# A nanobody against a DUF6894 domain-containing protein

The target is a DUF6894 domain-containing protein from the Rhizobium/Agrobacterium group, and the sequence used may represent a single domain.

Target sequence: MTRYFFHISQSGQTVLDHEGDEFASLDDARTNAVKAVRELVAAKIKSGLIILNEHMEVRDEADALRLIISFHEVIEGQLKR

Starting nanobody (VHH): DVQLVESGGGVVQPGGSLRLSCVASGYSISIFRIGWYRQAPGKEREKVAHIGFSGTEYYADSAKGRFTISRDESKNTVYLQMNSLRPEDTAAYYCRANDLLTGKIYWGQGTLVTVSS

Predicted complex (target, then binder):
Amino acid sequence: MTRYFFHISQSGQTVLDHEGDEFASLDDARTNAVKAVRELVAAKIKSGLIILNEHMEVRDEADALRLIISFHEVIEGQLKR
Amino acid sequence: DVQLVESGGGVVQPGGSLRLSCVASGYSISIFRIGWYRQAPGKEREKVAHIGFSGTEYYADSAKGRFTISRDESKNTVYLQMNSLRPEDTAAYYCRANDLLTGKIYWGQGTLVTVSS
């Protein structure tokens, strides 16, 4: 089990995840991060908020950046032209 | 604004069961890391369990195998099913939510659990 932290960068500021959650693998943490971003985007849409250039940074206990999940790219992945 | 209201505490005998509820208002619980802390008399508040917004569950060692956290998004409620209760589980139990989008932390008022003969 490895602890990962899910920080959110929005409007030039970062909201830090001080607690994190433990996962068996980075792939499990990635699945969690994508699901988390979907939930956050849905909440912002329901509140009438604009999705800007927000992203989620997934870091380990050494503060090494392991993943970046763009809110915009998650939305685009759900859209067809 | 988020409010958390706990219920389900009470007095039970050793080996008994209780189900705690935490009802959230204001926002959907789907955007929170939300769970339960407890504080026994003369002790520091400690985490018991939490559920992440993707459904990932965490249990403290003292709770593993006996307690189950769950959520019902349609009722905006998080539950703690406590089985095989022991006198050392006697504490005030608090619901805590961490809003990962804003960094804000919310606490409920607490519900008392007493395990005694």

The site combines an acidic loop-and-strand stretch, including target D17, E19 and D21, with a helical face running from T31 to K44. Numbering is sequential along each chain, rather than by an antibody convention. All structures and binding effects here are computed estimates that would need checking by experiment.

Each mutant is made from, and compared with, the best design so far, called the reference.

## L101A/G103I

In CDR3, binder L101 rests against target I8 and K44, while G103 grazes target V15. For the L101A/G103I variant, the predicted affinity declines. Alanine hardly reaches target I8 and L40, and isoleucine lies against V15, L16 and D17. Binder S30 loses its hydrogen bond to target E39, and binder R33 its salt bridge to target E19. The new packing apparently fails to cover these losses, though neither swap can be blamed alone.

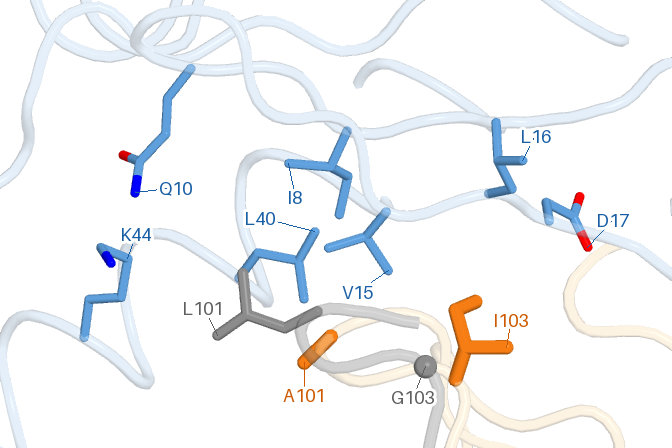
L101A/G103I near target I8, V15, L16, D17 and K44, with old side chains gray, new ones orange and target residues blue. Only one of the repeated predictions is pictured each time, with dashes for its possible hydrogen bonds; the text counts only contacts that most of the models share.

## R33K/T102F

Binder R33, in CDR1, forms salt bridges with target D17, E19 and D21, and T102, in CDR3, brushes target V15. The computed outcome of R33K/T102F is a less stable complex. No reliable binding arrangement emerges. Lysine keeps the charge but lacks arginine's broad guanidinium group, which may be needed to span the carboxylates. The bulky phenylalanine could also be responsible.

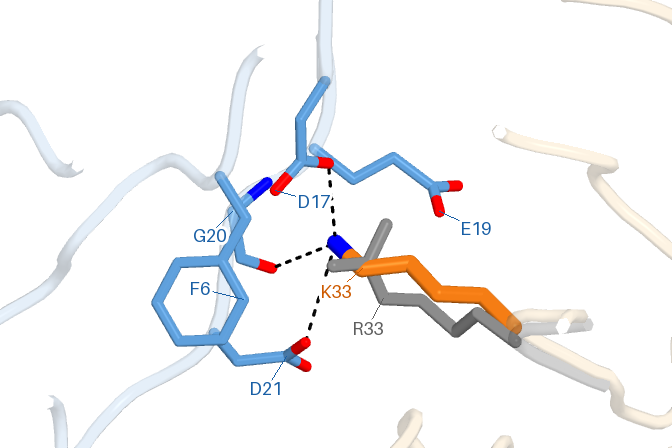
R33K beside target D17, E19, G20 and D21.

## I31L

Binder I31, in CDR1, leans on E39 and L40 of the target helix. Should I31L be made, recognition is predicted to continue essentially unaltered. Leucine touches the same residues, suggesting that this patch accepts either branching pattern. The reference keeps isoleucine.

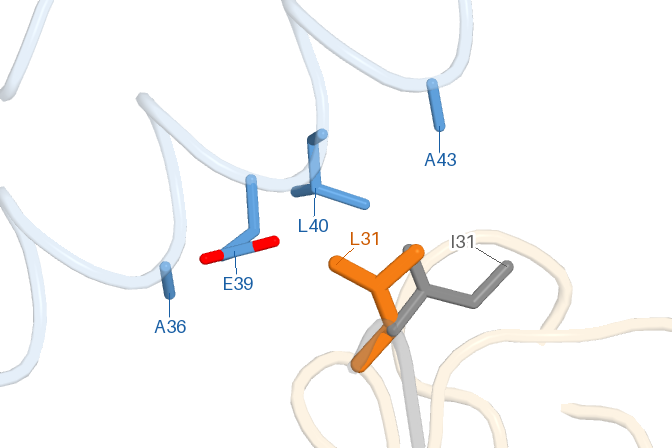
I31L against target A36, E39, L40 and A43.

## G103S

Binder G103 has only its faint contact with target V15. The G103S variant gains predicted affinity and becomes the reference. Serine hydrogen-bonds to the backbone of target L16, and a small polar anchor there may help seat the whole binder. Consistent with this, contacts appear in CDR2: the S54 backbone bonds to target K35, while Y58 settles against target D21 and bonds to the E22 backbone.

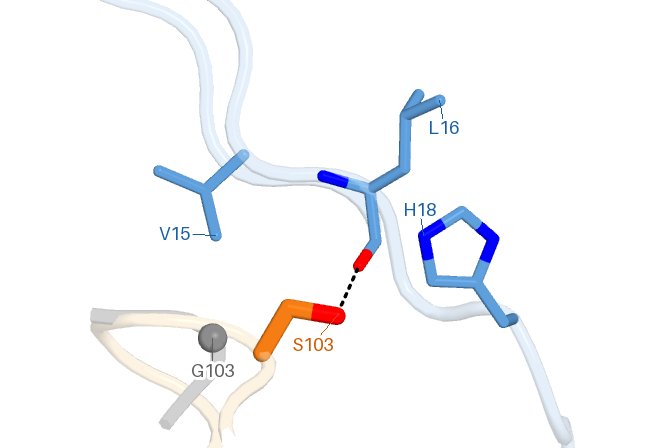
G103S beside target V15, L16 and H18.

## F53H

Binder F53, in CDR2, lightly touches target N32 and A36. Under F53H, modelled binding is worse. Histidine hydrogen-bonds to target N32 and packs against A36, but binder Y58 loses its hold on target D21 and E22, and binder R33 stops packing against target E19. The local gain seems to come at the expense of the fit elsewhere.

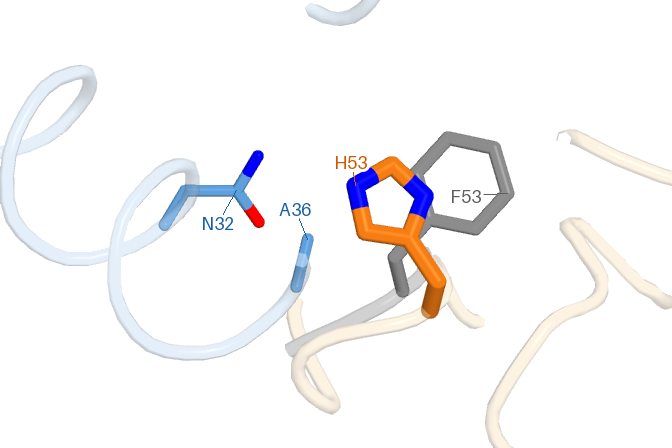
F53H beside target N32 and A36.

## R33N

Besides its salt bridges, binder R33 lies along target E19, G20 and D21. R33N is predicted to disfavor complex formation strongly. The mutant cannot be placed on the target with confidence. Asparagine is shorter and neutral, so the likely cause is the loss of both reach and positive charge opposite the acidic cluster.

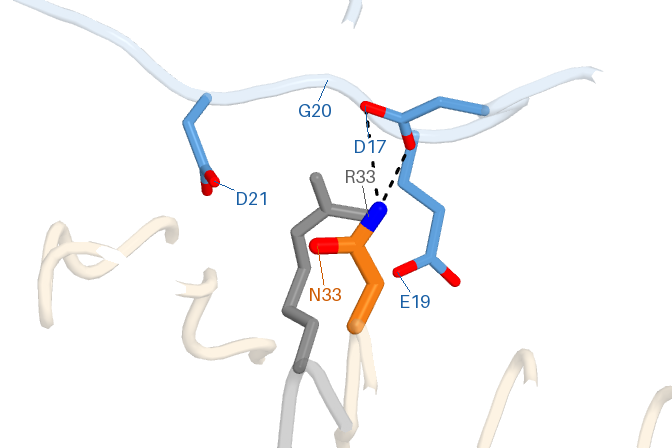
R33N facing target D17, E19, G20 and D21.

## N98Y

Binder N98, in CDR3, sits against target E19. For the N98Y variant, the computed affinity holds about steady. Tyrosine hydrogen-bonds to the backbones of target L16 and H18 and covers D17 and E19. Binder L100 gains contact with target D17, and binder R33 bonds to the target G20 backbone. However, R33 loses packing on target E19 and D21, and binder S54 loses its bond to target K35. Gains and losses may cancel, and the swap is not kept.

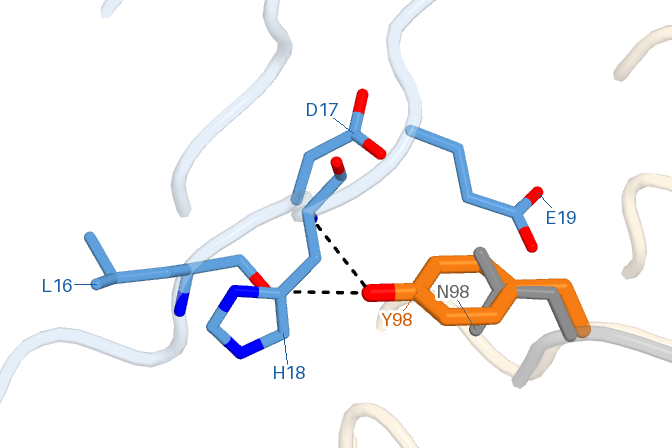
N98Y beside target L16, D17, H18 and E19.

## Y58L

Binder Y58 rests on target D21 and hydrogen-bonds to the E22 backbone. The predicted outcome of Y58L is to destabilize the complex. Leucine makes no lasting contact, and binder H50 loses its hydrogen bond to target D21. A greasy side chain without tyrosine's length or hydroxyl seems poorly suited to this polar strand.

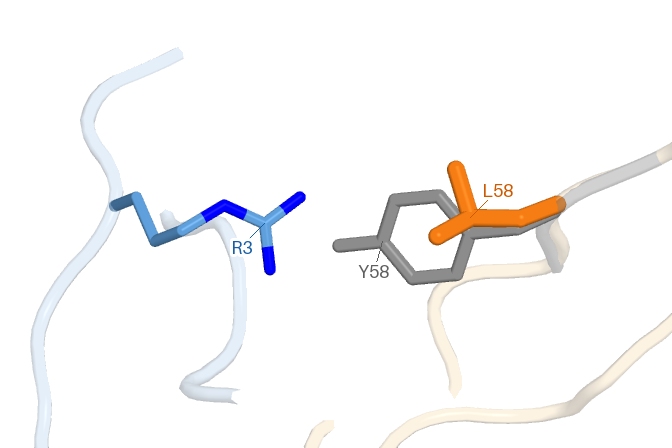
Y58L near target R3, with the old binder laid onto the new pose.

## S54W/L100D

Binder S54 nestles against target N32 and K35 and hydrogen-bonds to both, while L100, in CDR3, contacts target L40. Should S54W/L100D be made, recognition is expected to deteriorate sharply. No dependable complex is found. Tryptophan may crowd the helix, and aspartate replaces a hydrophobic contact with a negative charge near an acidic surface. Either could account for the result.

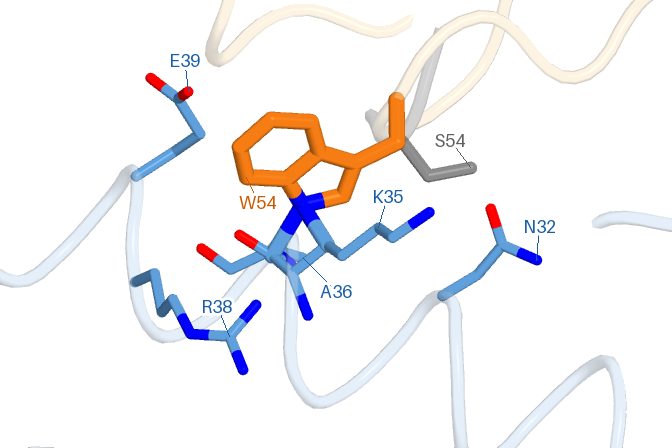
S54W beside target N32, K35, A36, R38 and E39.

## Y58S

This swap exchanges binder Y58, which lies against target D21 and E22, for a small polar residue. The Y58S variant loses predicted affinity. Serine holds no steady contact, and the links from binder R33, H50 and S54 to target E19, D21 and K35, respectively, disappear. A hydroxyl alone appears insufficient without the ring that carries it to the strand.

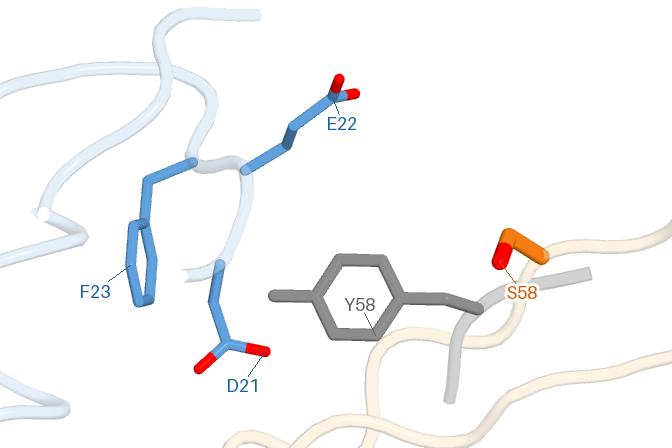
Y58S near target D21, E22 and F23.

## H50A

Binder H50, in CDR2, hydrogen-bonds to target D21. Under H50A, computed binding is worse. Alanine has no stable contact with the target. Binder L101 gains packing against target K44, but R33 loses its salt bridge to target E19, and binder S54 loses hydrogen bonds to target N32 and K35. Histidine probably helps position its neighbors as well as making its own bond.

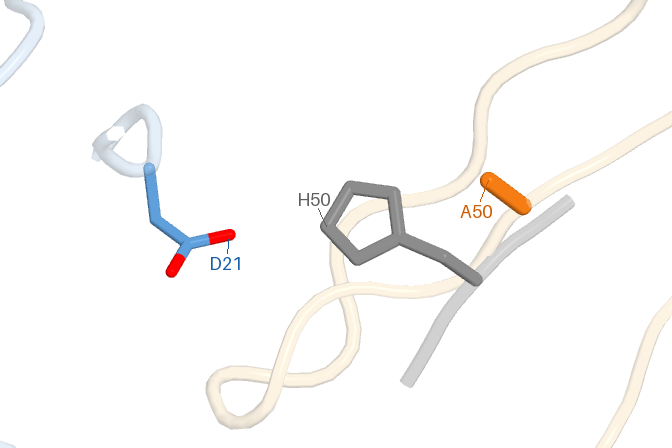
H50A opposite target D21.

## N98K

Here binder N98, which contacts target E19, is given a positive charge. According to the prediction, N98K likely disfavors complex formation. Lysine only skims target H18 and E19 and forms no salt bridge. Binder R33, S54 and L100 lose contacts with target D21, K35 and L40, respectively. An acidic neighborhood evidently does not reward every positive charge, perhaps because binder R33 and R96 already engage E19.

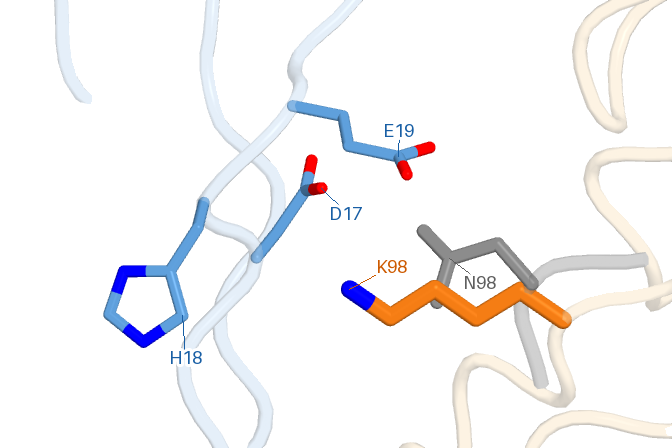
N98K near target D17, H18 and E19.

## Y58V

A short, branched side chain now replaces binder Y58 opposite target D21 and E22. For the Y58V variant, the modelled affinity declines. Valine makes no persistent contact, and binder L100 comes away from target L40. Leucine, serine and valine all leave the strand unengaged, which suggests that tyrosine's combination of reach, ring and hydroxyl matters.

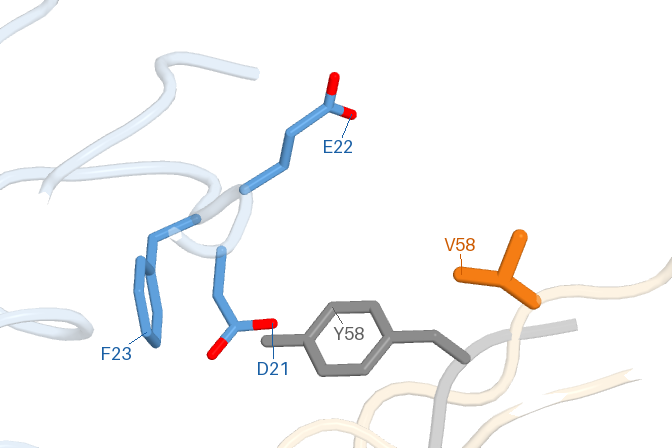
Y58V near target D21, E22 and F23.

## R33G/S103L

Binder R33 bridges target D17, E19 and D21, and binder S103 bonds to the target L16 backbone. The computed outcome of R33G/S103L is a greatly destabilized complex. No trustworthy pose remains. The swaps remove both the charged side chain and the anchoring hydroxyl. Losing arginine could suffice, given R33N, but the part played by leucine is unresolved.

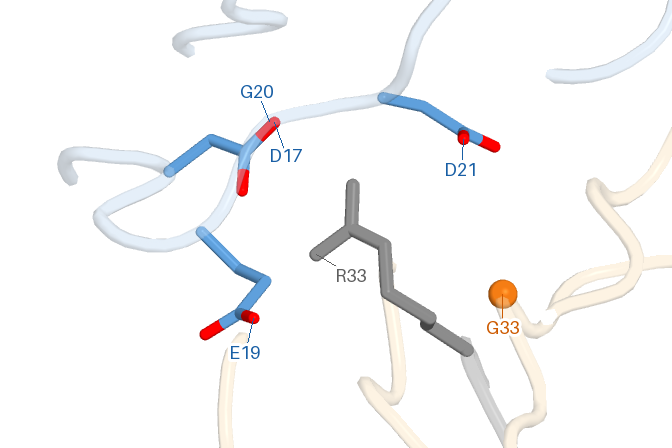
R33G facing target D17, E19, G20 and D21.

## I31L/G52N

In the current reference, binder I31 contacts target L40, and G52, in CDR2, just reaches target D21. Should I31L/G52N be made, recognition is predicted to improve, so both swaps are carried forward. Leucine covers target E39 and L40, while asparagine lightly touches D21, F23 and N32. Binder L100 shifts from target L40 to F6, and S54 loses its bond to target K35. The earlier neutral I31L hints that asparagine contributes, but G52N is never tested alone, and these contacts do not clearly explain the gain.

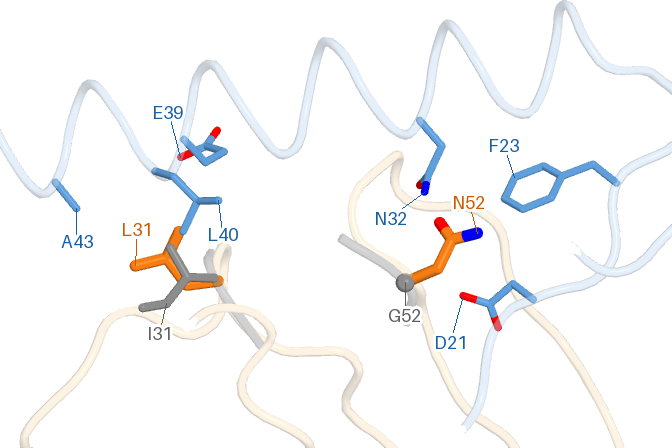
I31L/G52N among target D21, F23, N32, E39, L40 and A43.

## N98Y alongside L31 and N52

Binder N98 still sits against target E19 when tyrosine is tried in this new background. The N98Y variant gains predicted affinity and becomes the reference. Tyrosine again bonds to the target L16 and H18 backbones and covers D17 and E19. Binder H50, N52 and F53 gain packing against target D21, N32 and K35, respectively, although L100 leaves target F6. This time R33 gives up no contacts, which may explain why the same swap now pays off.

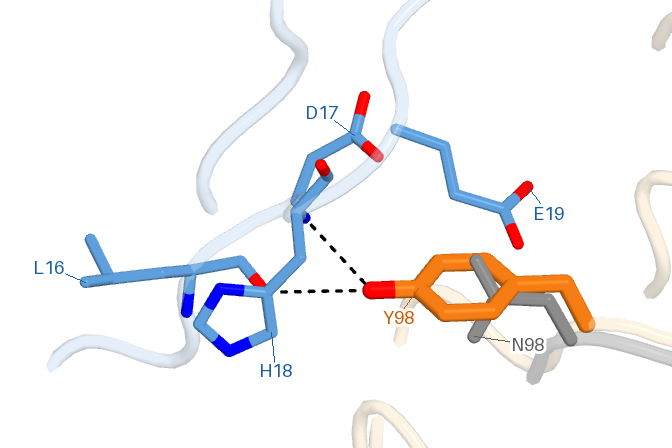
N98Y against target L16, D17, H18 and E19.

## L101E

Binder L101 now packs against target I8 and L40. Under L101E, predicted binding is better, and the swap is kept. Glutamate retains the contact with target L40 and forms a salt bridge with K44. That pairing apparently outweighs both the lost packing on I8 and the like charge of nearby target E54.

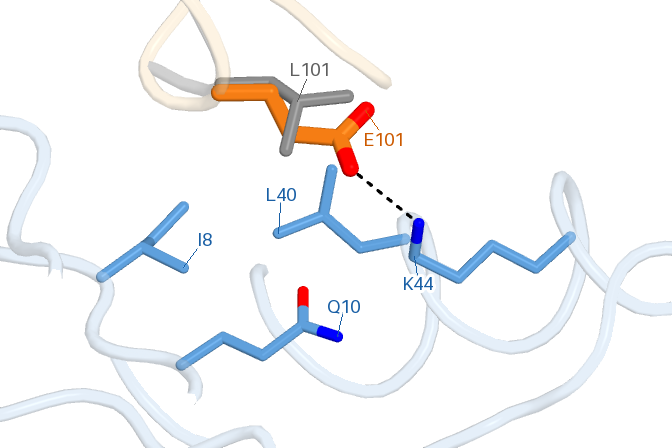
L101E near target I8, Q10, L40 and K44.

## The final design

The best design carries I31L/G52N/N98Y/L101E/G103S. It is predicted to bind far better than the start, with a confidently modelled interface.

Final sequence: DVQLVESGGGVVQPGGSLRLSCVASGYSISLFRIGWYRQAPGKEREKVAHINFSGTEYYADSAKGRFTISRDESKNTVYLQMNSLRPEDTAAYYCRAYDLETSKIYWGQGTLVTVSS

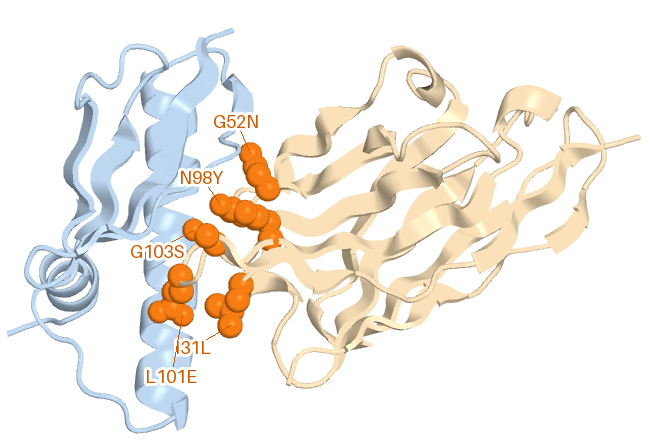
The whole final complex, with the target pale blue, the binder pale orange and side chains that differ from the start as orange spheres.

## What this target wants from a binder

At the acidic stretch, the predictions favor binder R33 spanning target D17, E19 and D21, supported by R96 at E19 and H50 at D21. They also favor hydrogen bonds to the target backbone: from a small serine at binder position 103 to L16, from tyrosine at 58 to E22 and, once L31 and N52 are present, from tyrosine at 98 to L16 and H18.

Along the helix, the favored binder places S30 at target E39, an aliphatic residue at position 31 against E39 and L40, and N52, F53 and S54 around target N32. Glutamate at binder position 101 complements target K44.

The predictions argue against replacing binder R33, shortening H50 or Y58, and introducing histidine at 53 or lysine at 98. S54W/L100D and large aliphatic residues at 103 also fare poorly, though these are tested only in pairs of swaps. Throughout, a new contact is best judged together with what the rest of the interface gives up to make it.